The target is hydroxymyristoyl-ACP dehydratase from Aeromonas.

Target sequence: MDSSLLPALLARQVTSDGVQLLLHLSADLPWFAGHFPGAPLLPGVTQLQLAIHFARAEKLFTGEFQGMDQLKFQRPLRPDDRCWLILRAHGDGQLRFEYRLGSAEDVDTLPLASNGRVKLS

Starting nanobody, numbered sequentially along the chain: QVQLVETGGGLVQPGGSLRLSCTASGFAFSISIMTWYRQAPGKQRELVAVIMALGGPANYTDSVRGRFTISRDNTKNMVYLQMNSLKPEDTAVYYCNVLGEDSWGQGTQVTVSS

Predicted starting complex, target first:
């Protein structure tokens, strides 16, 4: 795996309905370029794509993309941020993701950056 | 098992163009991040371009930015690399892959020579 294309995984915790991953969003990630000069942030579509990539790598689903909804992007994710990616899978083919800013182990206390629901078959 | 077949390489003069194709199977292509790498003789394989699925962005190594374009067709499970303004330093074997996969296809040779 080419680690320059993905956030570094700092910690991994199994939960009752999925997994949560502590990520370091290295400034070297190619996804910051051009979005936006002088104020780089991780694009919302990139956050979605990375959530799907990690959920598949964690074997939380095996199907194809069917749709998405309930997407909210409330706080930016910036170069060198640490964040928790929280992935919850249900047996009906739905994946829920959240990004929370910070590295504290009690993730529910951390500010919500974004969340959404992905339908997978 | 993942299968990746690269085609479209050849011999071209400096300033010329080539379009590489990659046929992919054995994985959920439509949600996968796809890449192109290249390997020149005596050098390590290096990233050239990457493209996200689902309308996400592409990106390129600095030496090819503005000259190369990665694209994908989810209905055909294909990835492309349009290479314009080719230079002798672009000479390499080119490989496509899916992010996270350790196995590689045979690649396709691109030779840029005067």
């Amino acid at each position: 795996m080419d680690s320059s294309l993905l956030p570094a995984l700092l910690a991994r915790q199994v939960t009752s309905d999925g997994v949560q991953l502590l990520l370091h969003l290295s400034a070297d990630l190619p996804w910051f370029a051009g979005h936006f000069p002088g104020a780089p942030l991780l694009p919302g579509v990139t956050q979605l794509q990375l959530a799907i990539h990690f959920a598949r790598a964690e074997k939380l689903f095996t199907g194809e993309f069917q749709g998405m909804d309930q997407l909210k992007f409330q706080r930016p994710l910036r170069p060198d941020d640490r964040c928790w990616l929280i992935l919850r899978a249900h047996g009906d083919g739905q994946l829920r993701f959240e990004y929370r800013l910070g590295s504290a182990e009690d993730v529910d206390t951390l500010p919500l950056a974004s969340n959404g629901r992905v339908k997978l078959s | 098992q993942v299968q990746l077949v690269e085609t479209g390489g050849g011999l071209v003069q400096p300033g010329g163009s080539l379009r590489l194709s990659c046929t992919a199977s054995g994985f959920a292509f439509s949600i996968s991040i796809m890449t192109w790498y290249r390997q020149a003789p005596g050098k390590q394989r290096e990233l050239v371009a990457v493209i996200m699925a689902l309308g996400g962005p592409a990106n390129y190594t600095d030496s090819v930015r503005g000259r190369f374009t990665i694209s994908r067709d989810n209905t055909k499970n294909m990835v492309y690399l349009q290479m314009n303004s080719l230079k002798p330093e672009d000479t390499a074997v080119y490989y496509c892959n899916v992010l996270g996969e350790d196995s590689w296809g045979q690649g396709t040779q691109v030779t840029v020579s005067s």

All structures and binding effects here are computed predictions, not experimental measurements.

The first mutant has leucine in place of Phe29 and valine in place of Leu54. All told, it is predicted to bind far more weakly than the starting design. Originally, Phe29 in CDR1 only grazes the target's Glu64, while Leu54 in CDR2 rests against the target's Phe65. Valine may be too short to reach that ring, but the mutant cannot be placed reliably, and either mutation could be responsible.

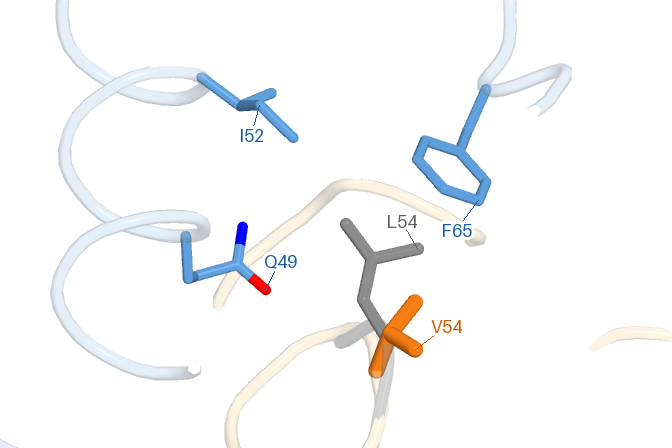
Valine in place of Leu54, overlaid on the earlier pose, with the old side chain gray, the new one orange, and target Gln49, Ile52 and Phe65 blue. Throughout, dashed lines are the polar contacts of just the one model drawn; the text follows the consensus of the predictions, so the two can differ.

When introduced into the starting binder, lysine in place of Asn59 and tryptophan in place of Leu99 severely impair predicted binding. Asn59 in CDR2 had hydrogen-bonded to the backbone of target Pro30, and Leu99 in CDR3 had nestled against target Leu5, Leu6 and His53. No dependable pose emerges, so crowding by the bulky tryptophan is only a guess.

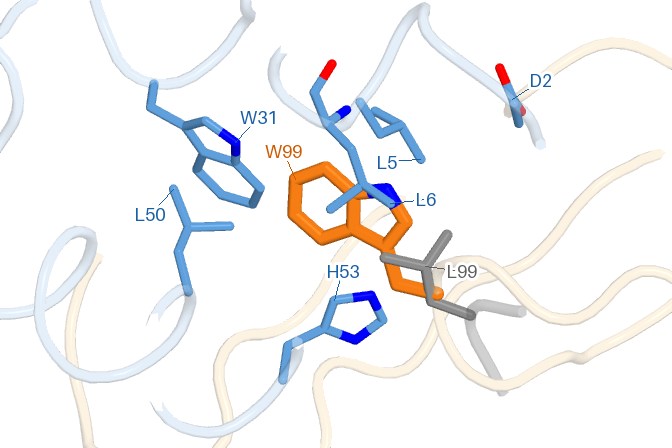
Tryptophan in place of Leu99, near target Leu5, Leu6 and His53.

The binder bearing arginine in place of Gly55 and valine in place of Pro57 is expected to engage the target less tightly than the starting design does. In CDR2, arginine turns a glancing contact with target Val45 into a fuller one, while valine, like proline, only skims the surface. The binder's Leu54 gains contacts and its Met52 loses target Leu50, which does not clearly explain the decline.

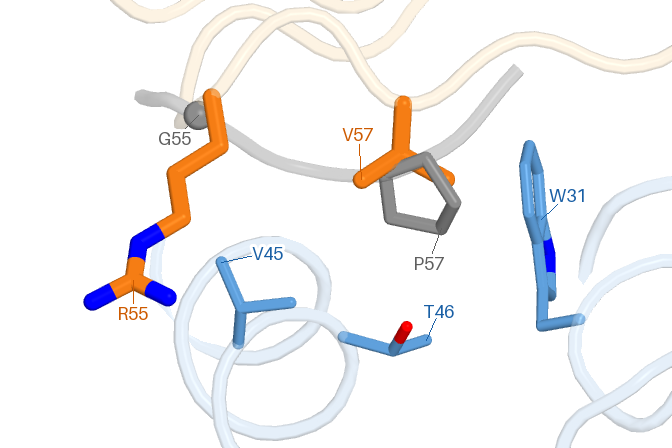
Arginine in place of Gly55 and valine in place of Pro57, near target Trp31, Val45 and Thr46.

With leucine in place of Met52 and glycine in place of Ala53, the modelled complex seems about as tightly bound, and the starting design stays. In CDR2, leucine keeps target Trp31 and Gln49 but gives up Thr46 and Leu50. Glycine preserves the hydrogen bond to target Gln49, which comes from the backbone and needs no side chain.

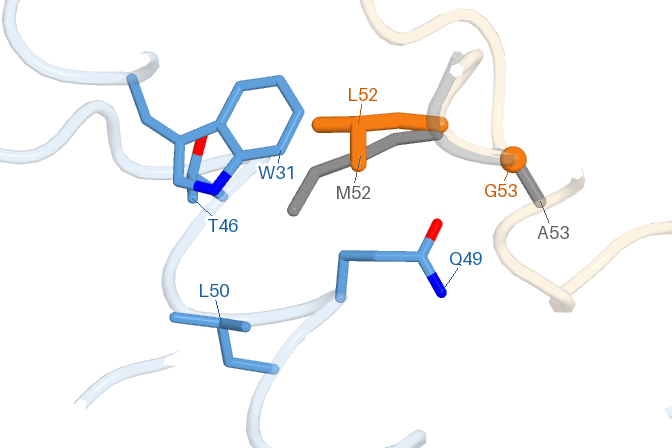
Leucine in place of Met52 and glycine in place of Ala53, near target Trp31 and Gln49.

If valine goes in place of Ile31 and aspartate in place of Gly55, the starting design is predicted to remain much the better binder. Ile31 in CDR1 sits among target Ile52, Arg56, Phe61 and Phe65, and Gly55 lies by target Val45. Shrinking one and charging the other may suit this largely greasy surface poorly, though the mutant's position is too uncertain to tell.

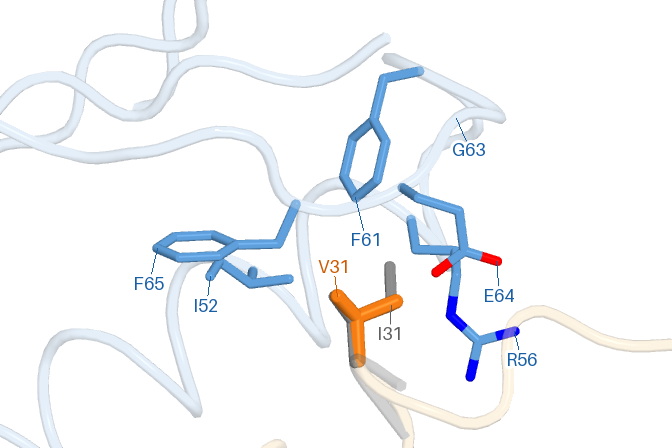
Valine in place of Ile31, overlaid on the earlier pose near target Ile52, Phe61 and Phe65.

Next come isoleucine in place of Leu54 and arginine in place of Asn59. All told, this mutant is predicted to bind more strongly, and it becomes the best design so far. Where leucine met target Phe65, isoleucine lies against Val45, Leu48, Gln49 and Ile52, with a backbone hydrogen bond to Gln49. Arginine extends hydrogen bonding from the backbone of target Pro30 to those of Trp31 and Ala33, as suits a long side chain rich in donors. Either mutation could supply the gain.

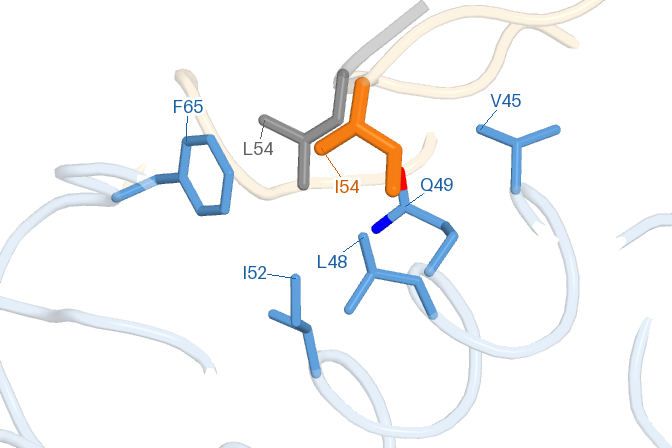
Isoleucine in place of Leu54, near target Leu48, Gln49, Ile52 and Phe65.

When introduced into this new binder, isoleucine in place of Pro57 improves predicted binding and is kept. Proline had no lasting contact here, whereas isoleucine reaches target Trp31, Pro43 and Val45. Covering that nonpolar patch apparently outweighs losing Ile54's contact with target Val45 and Arg59's hydrogen bond to target Trp31.

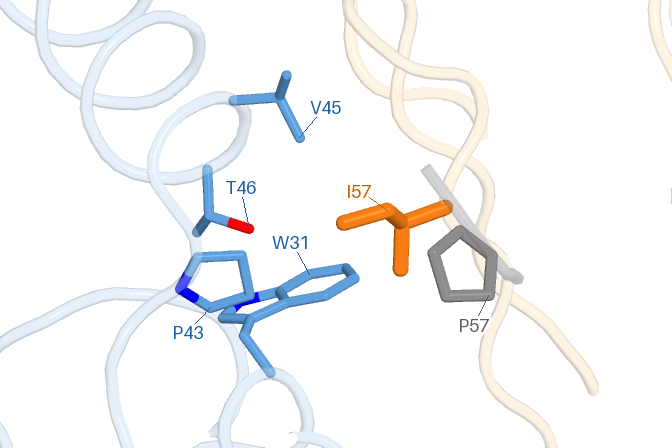
Isoleucine in place of Pro57, near target Trp31, Pro43 and Val45.

The binder bearing phenylalanine in place of Ile31 and aspartate in place of Met52 is predicted to engage the target far less tightly than the best design so far. It finds no convincing pose. The ring may overfill Ile31's space beside target Phe61 and Phe65, or aspartate may bury a charge where methionine lay against target Trp31, Thr46 and Gln49.

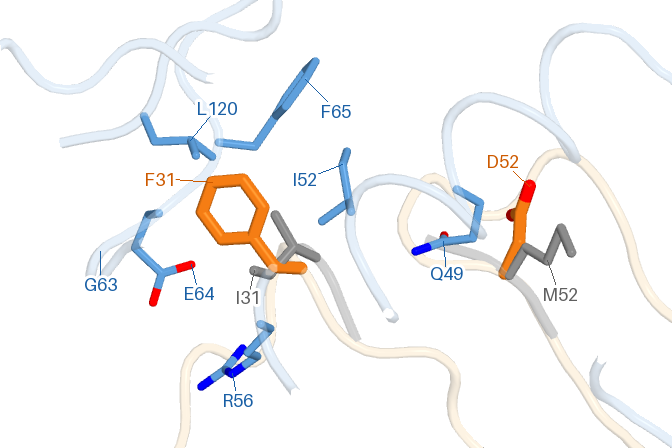
Phenylalanine in place of Ile31 and aspartate in place of Met52, overlaid on the earlier pose near target Gln49, Ile52 and Phe65.

With isoleucine in place of Arg59, the modelled complex seems more loosely bound, so arginine stays. Isoleucine still touches target Pro30 and Trp31, but its side chain cannot hydrogen-bond to the backbone of Pro30 and Ala33. This lone mutation suggests that arginine's polar tip matters beyond simply covering the surface.

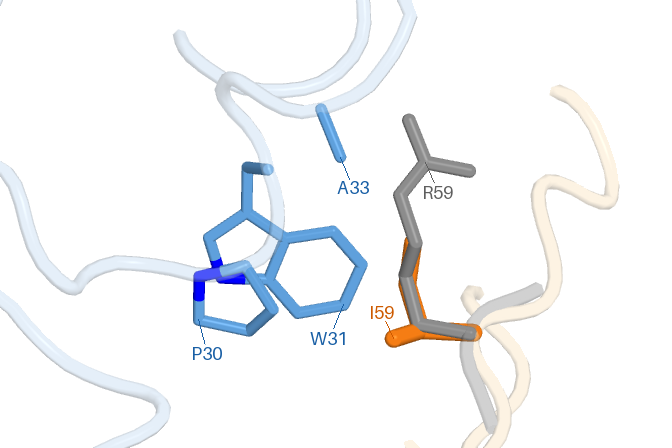
Isoleucine in place of Arg59, near target Pro30, Trp31 and Ala33.

If leucine goes in place of both Ile31 and Ile54, the best design so far is expected to remain the stronger binder. Leu31 keeps the same partners, while Leu54 holds target Leu48, Gln49 and Phe65 but loses Ile52. Since the two amino acids are isomers, the likely issue is where the side chain branches, at one site or both.

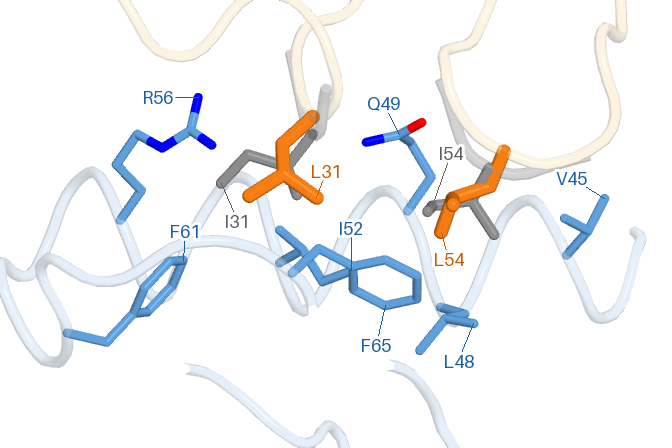
Leucine in place of Ile31 and Ile54, near target Gln49, Ile52 and Phe65.

Another mutant has threonine in place of Ser30 and arginine in place of Ile54. All told, it is predicted to bind far more weakly. Ser30 in CDR1 had hydrogen-bonded to target Glu64, and Ile54 had lain against target Leu48, Ile52 and Phe65. A charge is plausibly unwelcome in that oily patch, but there is no trustworthy structure to separate the two effects.

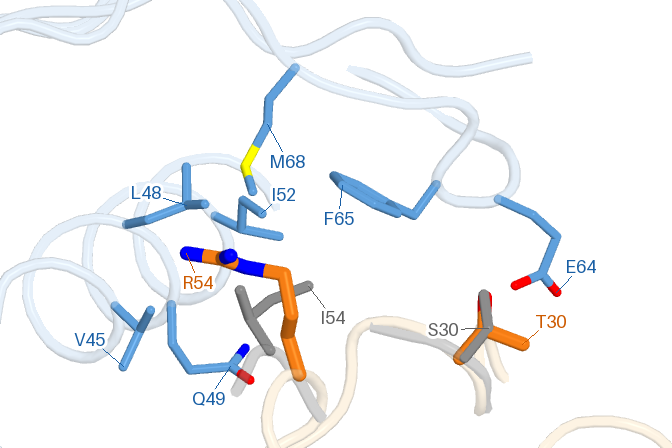
Threonine in place of Ser30 and arginine in place of Ile54, overlaid on the earlier pose near target Leu48, Glu64 and Phe65.

When introduced into the best design so far, arginine in place of Ser32 has essentially no effect on predicted binding and is not kept. This CDR1 position trades a hydrogen bond to target Arg56 for a contact that brings two positive charges together. Meanwhile, the binder's Glu101 gains a salt bridge to that same Arg56, perhaps offsetting the repulsion.

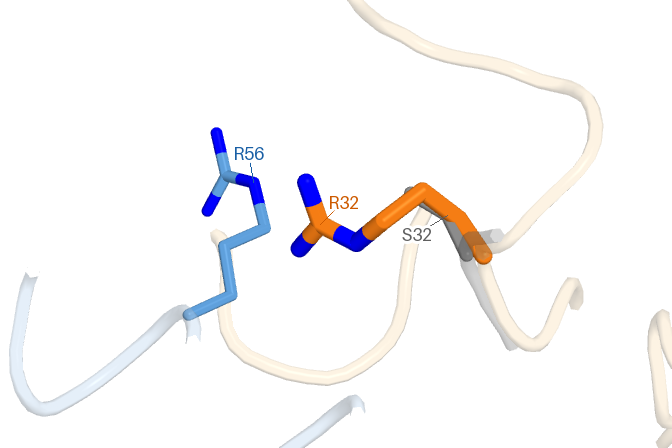
Arginine in place of Ser32, beside target Arg56.

The binder bearing methionine in place of Ile57 and isoleucine in place of Leu99 is predicted to engage the target more tightly, and both mutations carry forward. Met57 keeps target Trp31 and Pro43 but loses Val45, and Ile99 keeps target Asp2, Leu5 and Leu6 but loses His53. A new backbone hydrogen bond from the binder's Gly100 to target Asp2 may help, as the side-chain contacts offer no obvious reason for the gain.

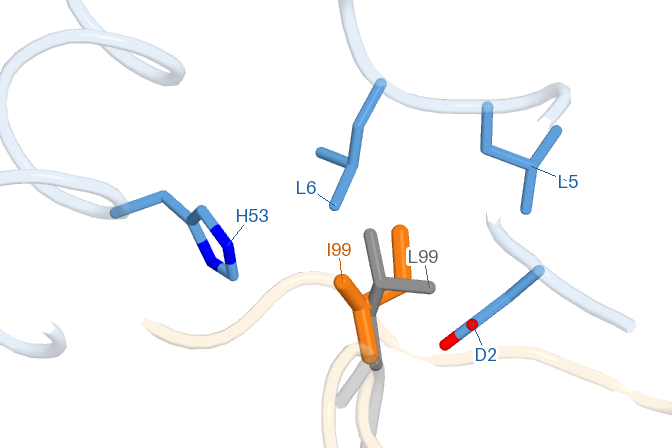
Isoleucine in place of Leu99, near target Asp2, Leu5, Leu6 and His53.

With asparagine in place of Ser32 and valine in place of Met52, the modelled complex seems far more loosely bound. Asparagine hydrogen-bonds to target Arg56, where serine by now had no consistent partner. Valine loses target Thr46, and its CDR2 neighbours shift: Ile54 trades target Ile52 for Met68, and Met57 trades target Trp31 for Val45. That rearrangement may cost more than the new bond provides.

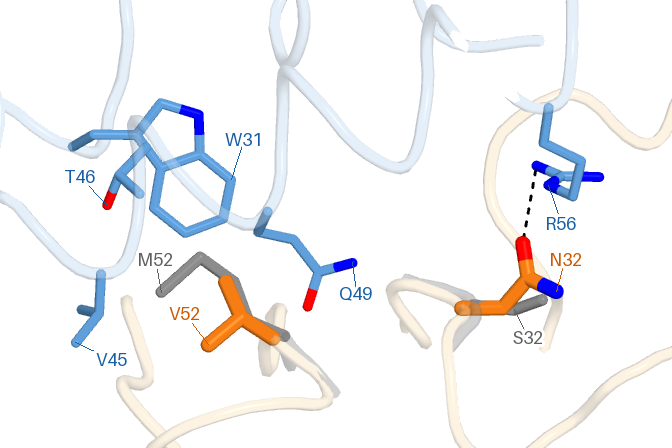
Asparagine in place of Ser32 and valine in place of Met52, near target Trp31, Gln49 and Arg56.

If serine goes in place of Met52 and valine in place of Ile99, the best design so far is predicted to be outperformed, so both are adopted. Ser52 keeps target Trp31 and Gln49 without Thr46, Val99 retains only target Leu6, and Gly100's bond to target Asp2 disappears. The binder's Ile33 now reaches target Trp31, but with so much lost, the contacts do not readily explain the improvement.

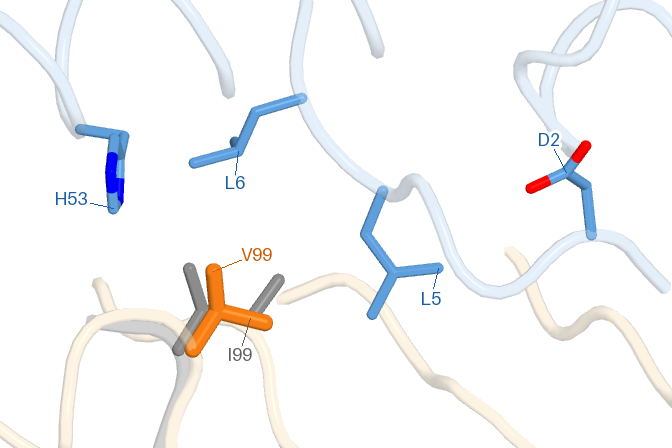
Valine in place of Ile99, near target Asp2, Leu5 and Leu6.

Now take lysine in place of Ile33 and leucine in place of Val50. All told, this mutant is predicted to bind far more weakly. Ile33 in CDR1 had touched target Trp31 and Gln49, and Val50 in CDR2 had touched target Leu5 and Trp31. Added charge or bulk could disturb the fit around that tryptophan, although the new arrangement is unresolved.

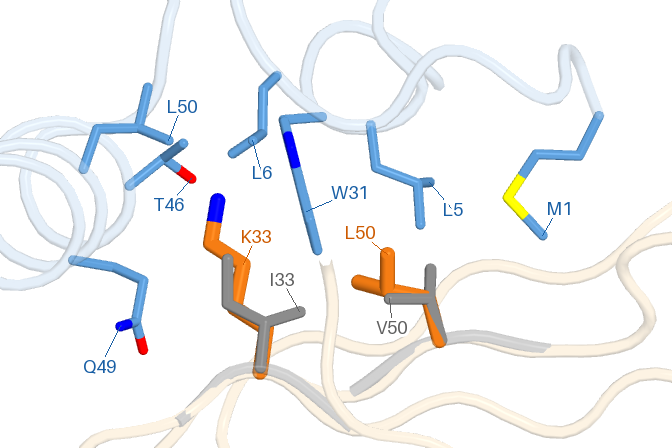
Lysine in place of Ile33 and leucine in place of Val50, overlaid on the earlier pose near target Leu5, Trp31 and Gln49.

When introduced into the best design so far, leucine in place of Ile33 and asparagine in place of Arg59 sharply impair predicted binding. Leucine still meets target Trp31 and Gln49. The shorter asparagine holds only target Pro30, losing the Trp31 contact and the bond to Ala33's backbone. That lost reach probably contributes, though leucine may share the blame.

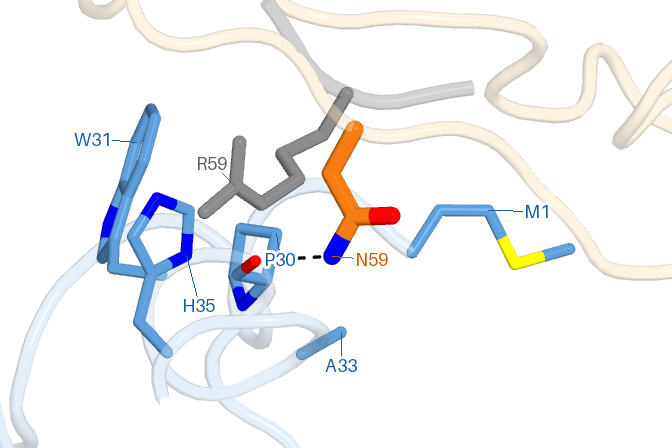
Asparagine in place of Arg59, near target Pro30, Trp31 and Ala33.

The binder bearing proline in place of Ser52 and asparagine in place of Arg59 is expected to engage the target far less tightly than the best design so far. Asparagine again reaches only target Pro30. Proline keeps target Trp31 but loses Gln49, and the binder's Met57 slips off target Pro43, suggesting a weaker grip along CDR2.

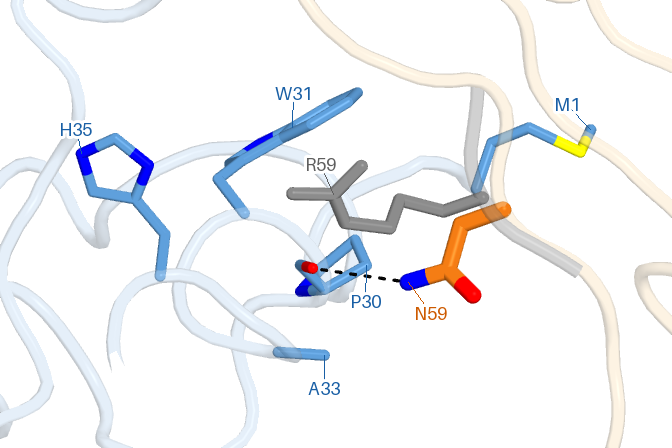
Asparagine in place of Arg59, with target Pro30, Trp31, Ala33 and His35.

The best design overall therefore carries Ser52, Ile54, Met57, Arg59 and Val99. It is predicted to bind far better than the starting nanobody, and its interface is modelled with confidence.

Final sequence: QVQLVETGGGLVQPGGSLRLSCTASGFAFSISIMTWYRQAPGKQRELVAVISAIGGMARYTDSVRGRFTISRDNTKNMVYLQMNSLKPEDTAVYYCNVVGEDSWGQGTQVTVSS

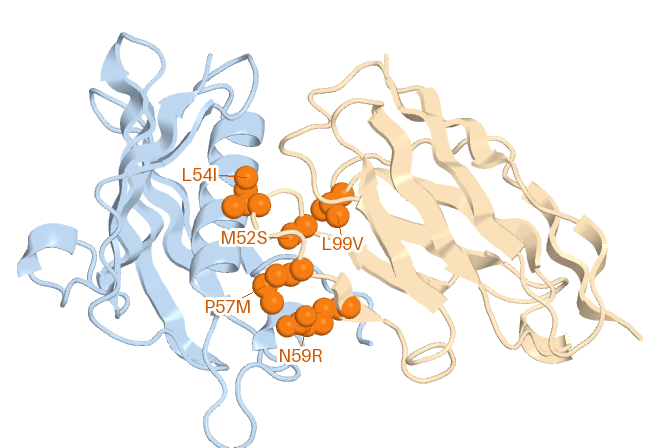
The whole final complex, with the target pale blue, the binder pale orange and side chains that differ from the start as orange spheres.

The predictions favor a binder that fits well-shaped nonpolar side chains around a few hydrogen bonds. Isoleucines at binder positions 31 and 54 cover the patch around target Ile52 and Phe65, while the backbones of positions 31, 53 and 54 bond to target Gln49. The clearest evidence, from single mutations, supports a hydrophobic side chain at 57 that reaches target Trp31 and Pro43, and arginine at 59 to bond with the backbone of target Pro30 and Ala33.

The binder's Ile33 and Val50 add nonpolar cover around target Trp31, and its Leu47 and Val99 meet the target's N-terminal stretch. Serine at 52 and valine at 99 are favored as a pair, so more contact is not always better.

The predictions argue against replacing Arg59. More tentatively, because these mutations came in pairs, they disfavor charges at binder positions 33, 52, 54 and 55, other shapes for Ile31 and Ile54, valine or proline at 52, and tryptophan at 99.